The target is a bacterial cytidyltransferase-like domain-containing protein.

Target sequence: MSEPFIVHLLNELEQTPFPAVARFDRGEPFPGRVAVLPSAFNPPTVAHMELLELARDVEGIDTTAALLTTRNVDKGLHGATLAQRVAMLLAAVQPGTNRAVLAANAARIAGQGEALRRQFPGVAFDFVAGYDTLVRLFDARYYEDMGATLADFFAHHRVLATNRGEATIEVVREFIESTPAAREFRERILVRELHAHPASLSSTLARDAAARGEQHPAVPAAVAEYIRRHGLYRES

Starting minibinder sequence: MYTKEEIKEILKSVLKEFGMEKLMSSEDIDEIAEYSYLEQKQNPKYNKEKLRKRFASYFKSLKEEEEEEK

Co-folded model of the target and the binder:
Amino acid sequence: MSEPFIVHLLNELEQTPFPAVARFDRGEPFPGRVAVLPSAFNPPTVAHMELLELARDVEGIDTTAALLTTRNVDKGLHGATLAQRVAMLLAAVQPGTNRAVLAANAARIAGQGEALRRQFPGVAFDFVAGYDTLVRLFDARYYEDMGATLADFFAHHRVLATNRGEATIEVVREFIESTPAAREFRERILVRELHAHPASLSSTLARDAAARGEQHPAVPAAVAEYIRRHGLYRES
Amino acid sequence: MYTKEEIKEILKSVLKEFGMEKLMSSEDIDEIAEYSYLEQKQNPKYNKEKLRKRFASYFKSLKEEEEEEK
Repeated sequence: MSEPFIVHLLNELEQTPFPAVARFDRGEPFPGRVAVLPSAFNPPTVAHMELLELARDVEGIDTTAALLTTRNVDKGLHGATLAQRVAMLLAAVQPGTNRAVLAANAARIAGQGEALRRQFPGVAFDFVAGYDTLVRLFDARYYEDMGATLADFFAHHRVLATNRGEATIEVVREFIESTPAAREFRERILVRELHAHPASLSSTLARDAAARGEQHPAVPAAVAEYIRRHGLYRES
Repeated sequence: MYTKEEIKEILKSVLKEFGMEKLMSSEDIDEIAEYSYLEQKQNPKYNKEKLRKRFASYFKSLKEEEEEEK
């Protein structure tokens, strides 16, 4: 897909006044169940790819999707544009491998779920979430009516809770058991442990290495090549 | 539902209306038509008017970008 057309589709998405999602890969129509990983992907990392692969271990999941969030992205920083992030994701996934590339104009997974249900009726989406995302999902400050929103969300979606970042899997499990709202939906929350070393897989470390003209092992080869070719994350 | 060829004809019609036939190669036309075809297979919500508006918006943005590069 040409980058000018990617830019155009992202602009349409950002101007949509309701939760919406766009698909950028040329894969088959989605099957009945798909795992989705929301992230900023600045850049996409090996850890992102490993989380998507971890989701494929869940029974009934053969298709995964990287979901670029377009909200709360700082548009004035030295970093990849949203279109460049889509292009890097498209370079990182191999055609015909049931790995999709999506973008959504909603910052939170409840709104992303609404957008996915509207765009892909009949498809069940499971959300890959690290500890911070899991905590925010059950934080009443982000809702007008958390109970109604979560009831609607978990009627349609599951969460795959992981130890992404610095939280241990035990911290994730303890949060679910100690939080009444999360415990209410525990049969819709799956727990899976990623065994990768967190510090080696950070987008921050990848950006820092690129700023020095280096390639960090935390990025897929196709992403590293894209970064080099476009001079991304370079200090000037 | 529209075939890929019907979508190409809609796309070419919009290009002609805006006087922009020289902006796009046949390969570019095929890419955009294929994208729209695959999108409607997943969710057949688009009518002809919505497709035309989408194409017109894209061509306007391309024309504006070209003029800024002069």

All structures and binding outcomes described here are computed predictions, not measurements.

## Trial 1

The binder receives E31F/I32E/Q42T/Y58I. Originally, E31 contacts target M1, S2 and R26; I32 and Y58 share target F5; and Q42 meets target P29, F30 and F120. The result is a large predicted loss, with no reliable binding pose. Placing a charge at position 32, beside the target's hydrophobic F5, may contribute.

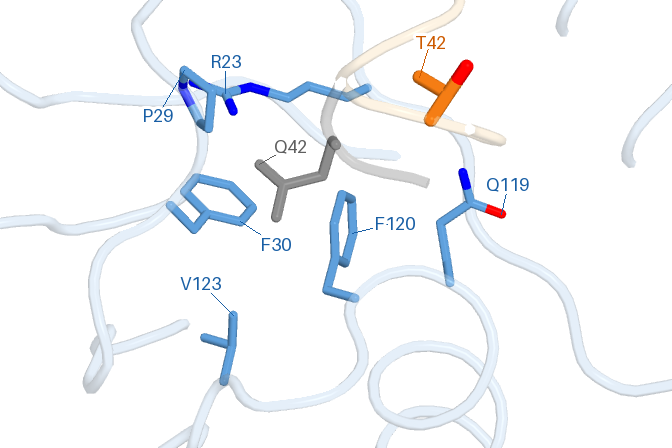
Binder Q42T with target P29, F30 and F120; the old side chain is gray, the new one orange and target residues blue. In every panel, a dashed line is a polar contact in that particular model; the text counts only contacts that most of the models share.

## Trial 2

L38N/E39D changes a leucine resting against target R26 and a glutamate grazing target Q119. Predicted affinity is far lower than for the starting design. The binder cannot be placed with confidence, but polar asparagine may be a poor partner for the arginine's hydrocarbon stem.

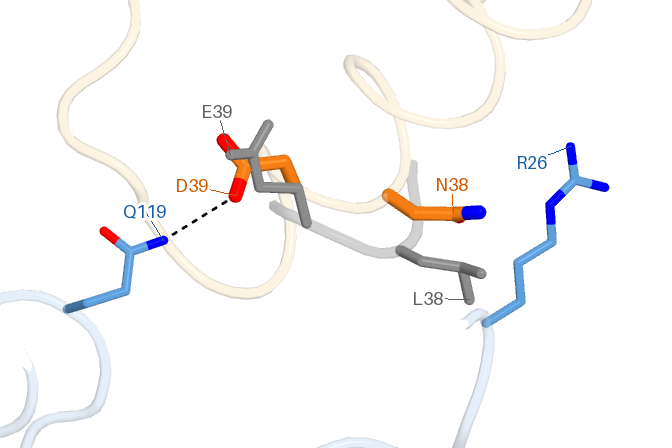
Binder L38N/E39D with target R26 and Q119.

## Trial 3

E31K/E34L/S57N replaces the glutamates that form salt bridges with target R26, plus a serine near target H8. The set is predicted to destabilize the complex greatly. No dependable pose emerges, possibly because the acidic partners are gone and lysine repels the arginine.

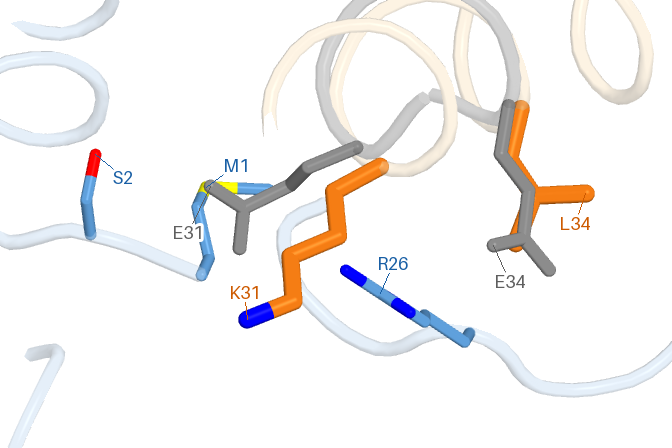
Binder E31K/E34L with target M1, S2 and R26.

## Trial 4

I32L/E34D/Y35N/L38I alters the binder's second helix. Y35 covers target M1, F5 and L9 and hydrogen-bonds to the target R23 backbone; I32 meets target F5, while E34 and L38 engage target R26. A large predicted loss follows, and the geometry is uncertain. Asparagine is probably too small and polar to replace the ring.

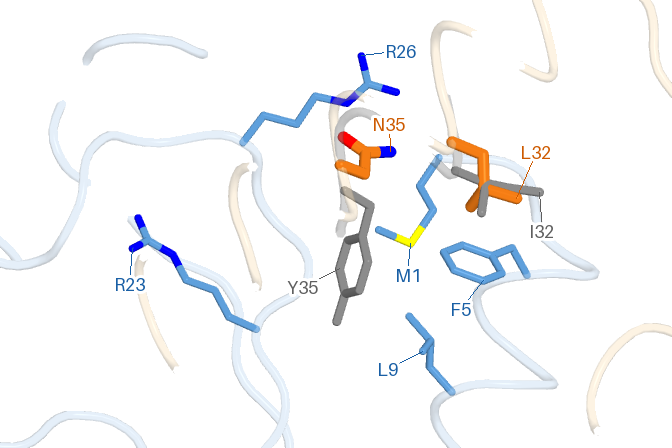
Binder I32L/Y35N with target M1, F5, L9 and R23.

## Trial 5

In L38Q/R54K, the original leucine lies against target R26 and the arginine forms a salt bridge with target E12. Predicted affinity is much lower, and no trustworthy pose remains. Lysine keeps the charge, so its shorter reach or the added polarity at position 38 could be responsible.

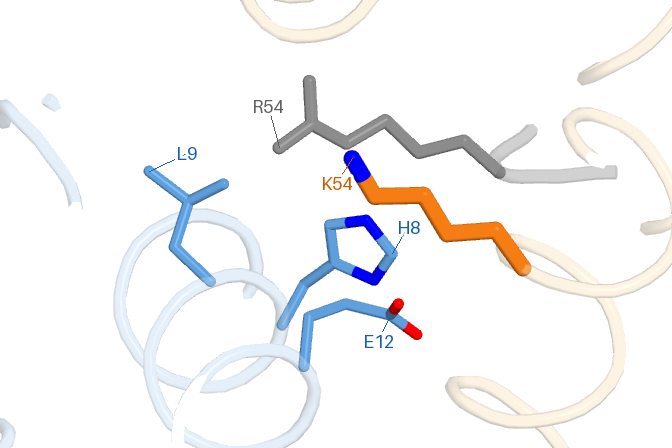
Binder R54K with target H8, L9 and E12.

## Trial 6

E34D/E39D/K45E/R54F changes the salt-bridge partners of target R26 and E12, along with E39 and K45, which brush target Q119 and R118. Predicted affinity is essentially unchanged, so the starting design remains the current lead.

D34 keeps its salt bridge, F54 lies against target F5 and L9, and binder S57 gains a hydrogen bond to target E12. Hydrogen bonds to the target backbone at R23 and Q119 disappear. The new packing may offset the lost polar contacts.

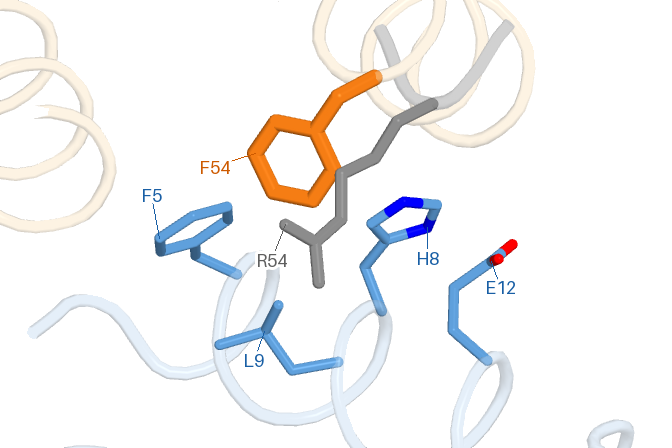
Binder R54F with target F5, H8, L9 and E12.

## Trial 7

E34M/Y35F/N43T replaces a salt-bridge partner of target R26, the ring over target M1, F5 and L9, and an asparagine hydrogen-bonded to the target backbone at R118 and Q119. The predicted loss is large. Without a credible pose, one tentative explanation is that too many polar contacts are disturbed together.

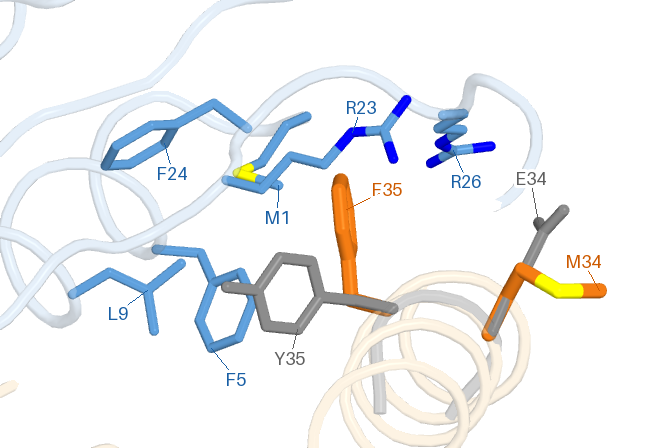
Binder E34M/Y35F with target F5, L9, R23 and R26.

## Trial 8

S57Q/S61N enlarges two serines in the binder's third helix that only skim target H8. The pair is predicted to destabilize the complex strongly, leaving the binder's placement unclear. Such marginal original contacts do not explain the effect.

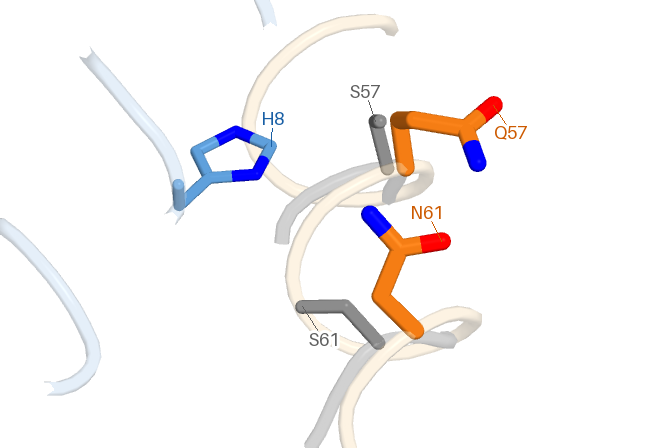
Binder S57Q/S61N with target H8.

## Trial 9

The substitutions are E34L/L38M/N43R/Y58N. E34 and L38 contact target R26, N43 reaches target R118 and Q119, and Y58 rests on target F5 and H8. Predicted affinity is lower, and the new contacts are uncertain. Losing the charge at 34 or the ring at 58 could matter.

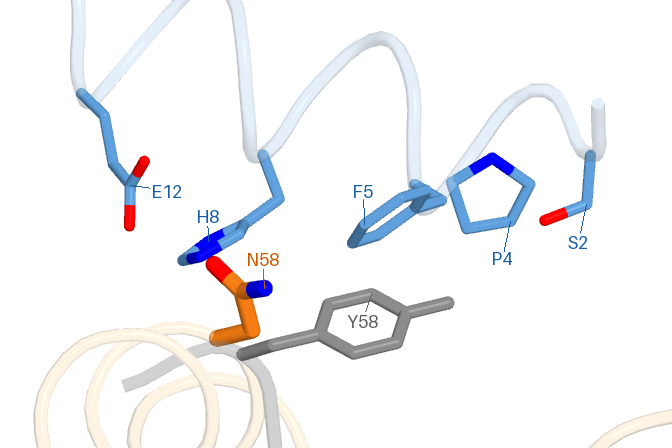
Binder Y58N with target P4, F5 and H8.

## Trial 10

E31D/I32F/Q42Y/N43Y spans the interface: E31 and I32 lie by target M1 and F5, while Q42 and N43 hydrogen-bond to the target backbone at F30, R118 and Q119. The outcome is a large predicted loss without a settled pose. The added rings may be hard to accommodate together.

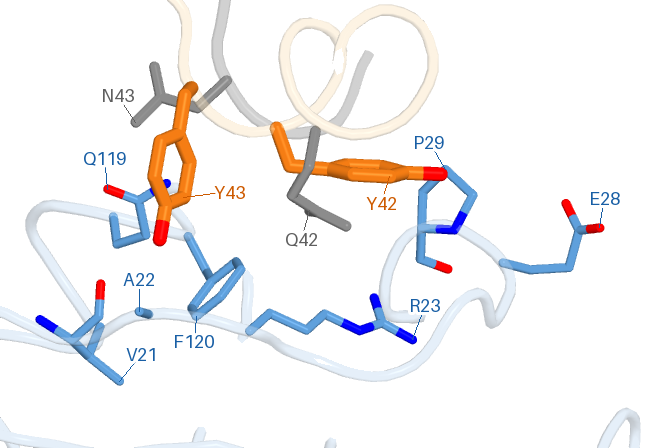
Binder Q42Y/N43Y with target R23, P29, Q119 and F120.

## Trial 11

Y35Q/Q42K/K45H/R54I replaces residues that respectively cover target F5 and L9, meet target P29 and F30, graze target R118 and pair with target E12. Predicted affinity is far lower, and no clear binding mode appears. As in trial 4, losing the ring at 35 is a plausible cause.

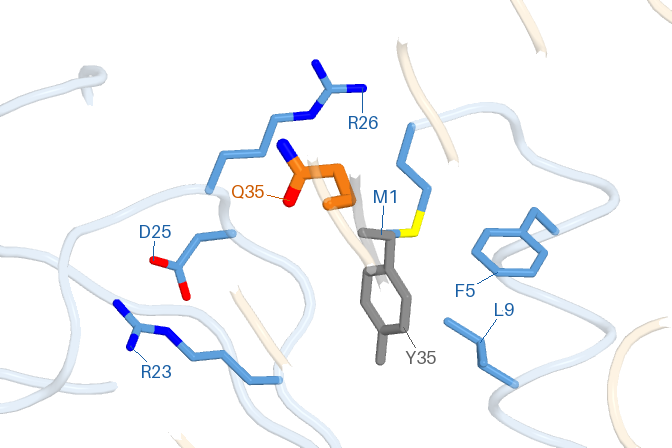
Binder Y35Q with target M1, F5, L9 and R23.

## Trial 12

E34L/E39H/Y58L/L62A removes an acid paired with target R26 and a ring against target F5 and H8; E39 and L62 lightly touch target Q119 and P4. It is predicted to destabilize the complex severely. The pose is unresolved, though leucine at 58 may cover the target's rings less well than tyrosine.

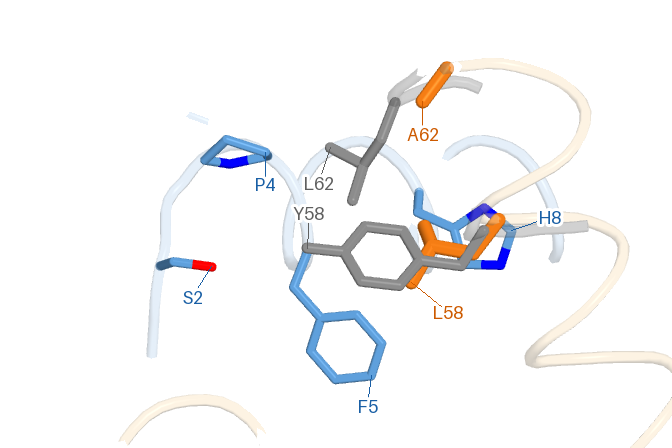
Binder Y58L/L62A with target P4, F5 and H8.

## Trial 13

M24V/D28E/Y35F/Q42W is applied to the starting design. M24 and D28 have no persistent target contacts; Y35 contacts target M1, F5, L9 and R23, and Q42 contacts target P29, F30 and F120. The result is a large predicted gain, and this variant becomes the current lead.

F35 gives up the hydrogen bond to target R23 but extends its packing to target R23 and F24. W42 lies against target R23, D25 and P29 and hydrogen-bonds to the target G27 backbone. Binder E28 forms a hydrogen bond with target S2, while binder E31 releases target M1 and S2. Binder R54 and Y58 also pack more widely, reaching target F5 and P4, respectively.

Broader aromatic packing and glutamate's longer reach probably help, but no substitution is isolated. Y35F also appears in trial 7, so it does not ensure a predicted gain.

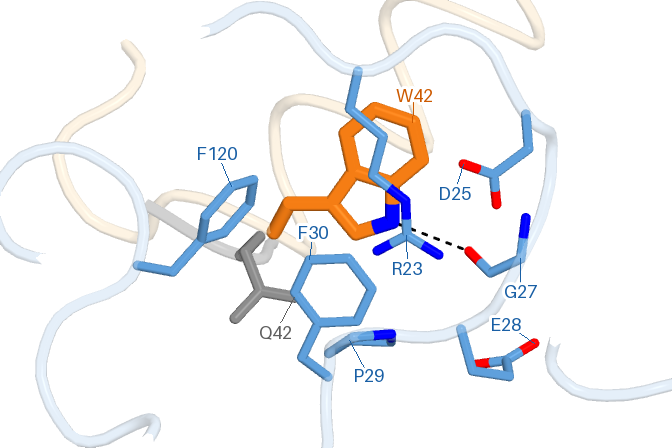
Binder Q42W with target R23, D25, G27 and P29.

## Trial 14

S57K/Y58L changes a serine at the edge of target H8 and the tyrosine covering target P4, F5 and H8. Predicted affinity is much lower than for the current lead, with no reliable geometry. The parallel with trial 12 points to the lost ring, although lysine at 57 may also interfere.

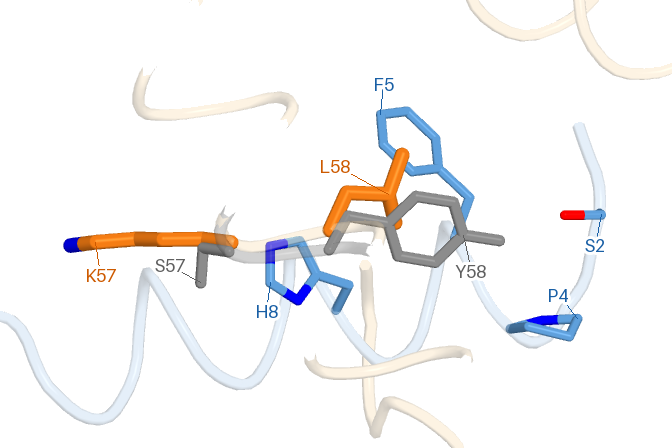
Binder S57K/Y58L with target P4, F5 and H8.

## Trial 15

V14I/L38A alters a first-helix valine with no lasting target contact and the leucine against target R26. The pair is predicted to stabilize the complex and is carried into the current lead.

A38 still meets target R26, and I14 makes no regular target contact. Binder Y58 gains a hydrogen bond to the target F5 backbone, while binder W42 loses its packing against target D25. Small, helix-favoring alanine may fit more easily beside the arginine, or isoleucine may improve the binder's own packing.

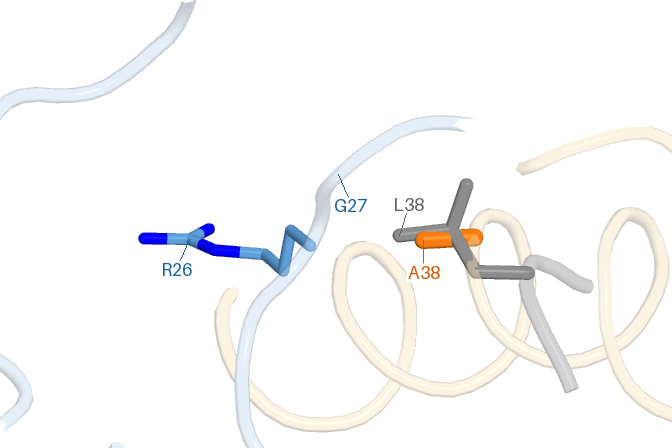
Binder L38A with target R26 and G27.

## Trial 16

F35H/R54L/S57Y/Y58R targets binder residues around target F5 and H8. F35, R54 and Y58 all rest on that phenylalanine, R54 also pairs with target E12, and S57 skims the histidine. A large predicted loss results, and the pose is indeterminate. Histidine and arginine probably suit this hydrophobic patch poorly.

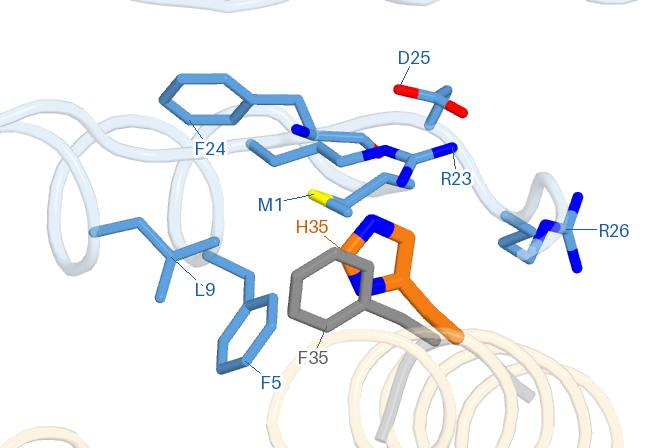
Binder F35H with target M1, F5, L9 and F24.

## Trial 17

L23F/K50G/K60Q changes a loop leucine and two third-helix lysines, none in sustained contact with the target. Predicted affinity is higher, making this the current lead.

The new residues likewise lack stable target contacts. Binder Y46 gains a hydrogen bond to target E12, but binder E34 loses its salt bridge, R54 its packing against target E12, and Y58 its hydrogen bond to target F5. These shifts do not clearly explain the outcome; an indirect effect on the binder's shape or charge is possible.

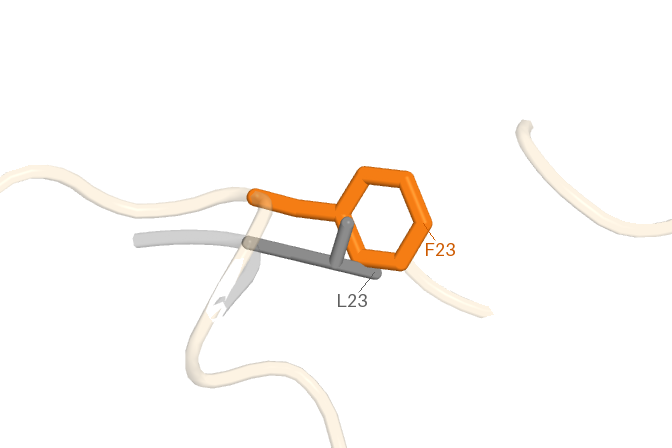
Binder L23F, with no target residue near enough to show.

## Trial 18

The substitutions are E31Q/F35Y/A38M/Y58F. In the current lead, E31 again contacts target M1 and S2, F35 sits among target M1, F5, L9 and F24, A38 meets target R26, and Y58 covers target P4, F5 and H8. The predicted loss is large, with no convincing pose. Added bulk at 35 and 38 may crowd the interface, though the other changes cannot be excluded.

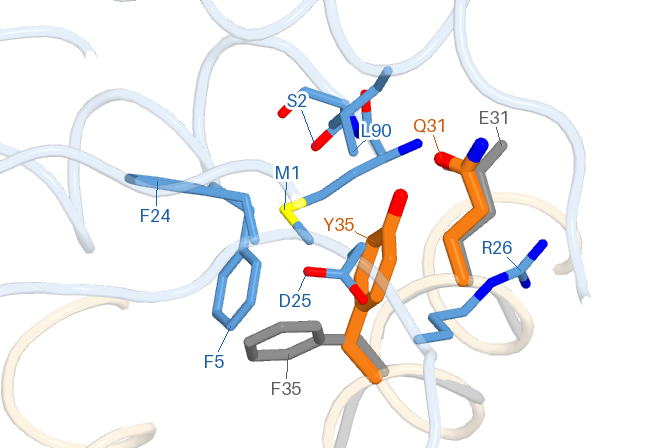
Binder E31Q/F35Y with target M1, S2, F5 and F24.

## Final design and target preferences

The best design comes from trial 17 and carries V14I/L23F/M24V/D28E/Y35F/L38A/Q42W/K50G/K60Q. Its predicted affinity is far higher than that of the starting design, and its interface is modelled with confidence.

Final sequence: MYTKEEIKEILKSILKEFGMEKFVSSEEIDEIAEFSYAEQKWNPKYNKEGLRKRFASYFQSLKEEEEEEK

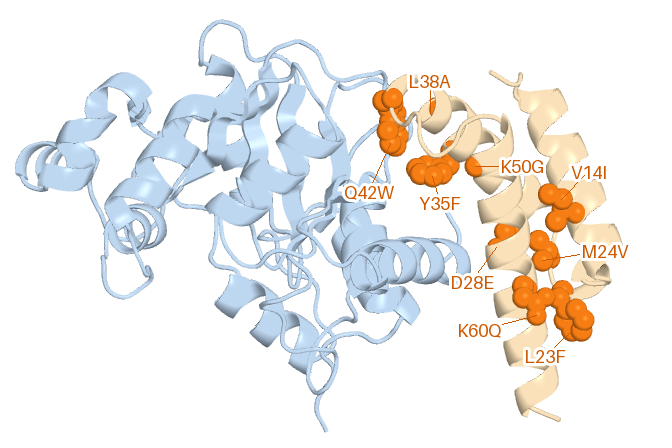
The final complex, with the target pale blue, the binder pale orange and side chains that differ from the start as orange spheres.

The predictions favor hydrophobic cover around target F5 and L9: phenylalanine at binder position 35, tyrosine at 58 and isoleucine at 32. Binder R54 adds packing and a salt bridge to target E12, although phenylalanine is tolerated there in one combination. Along the target's R23–P29 stretch, the favored binder residues are a tryptophan at 42 that both packs and hydrogen-bonds, and a small nonpolar residue at 38.

Polar side chains complete the modelled interface. Binder glutamates at 28 and 31 engage target S2, and an acid at 34 lies beside target R26. Binder K41, N43 and Y46 pair with target E28, Q119 and E12, respectively.

The predictions disfavor variants with polar replacements such as asparagine, glutamine or histidine at binder position 35, nonaromatic residues at 58, amides at 38 or hydrophobic residues at 34. Because every trial combines substitutions, these preferences are inferences about residues acting together.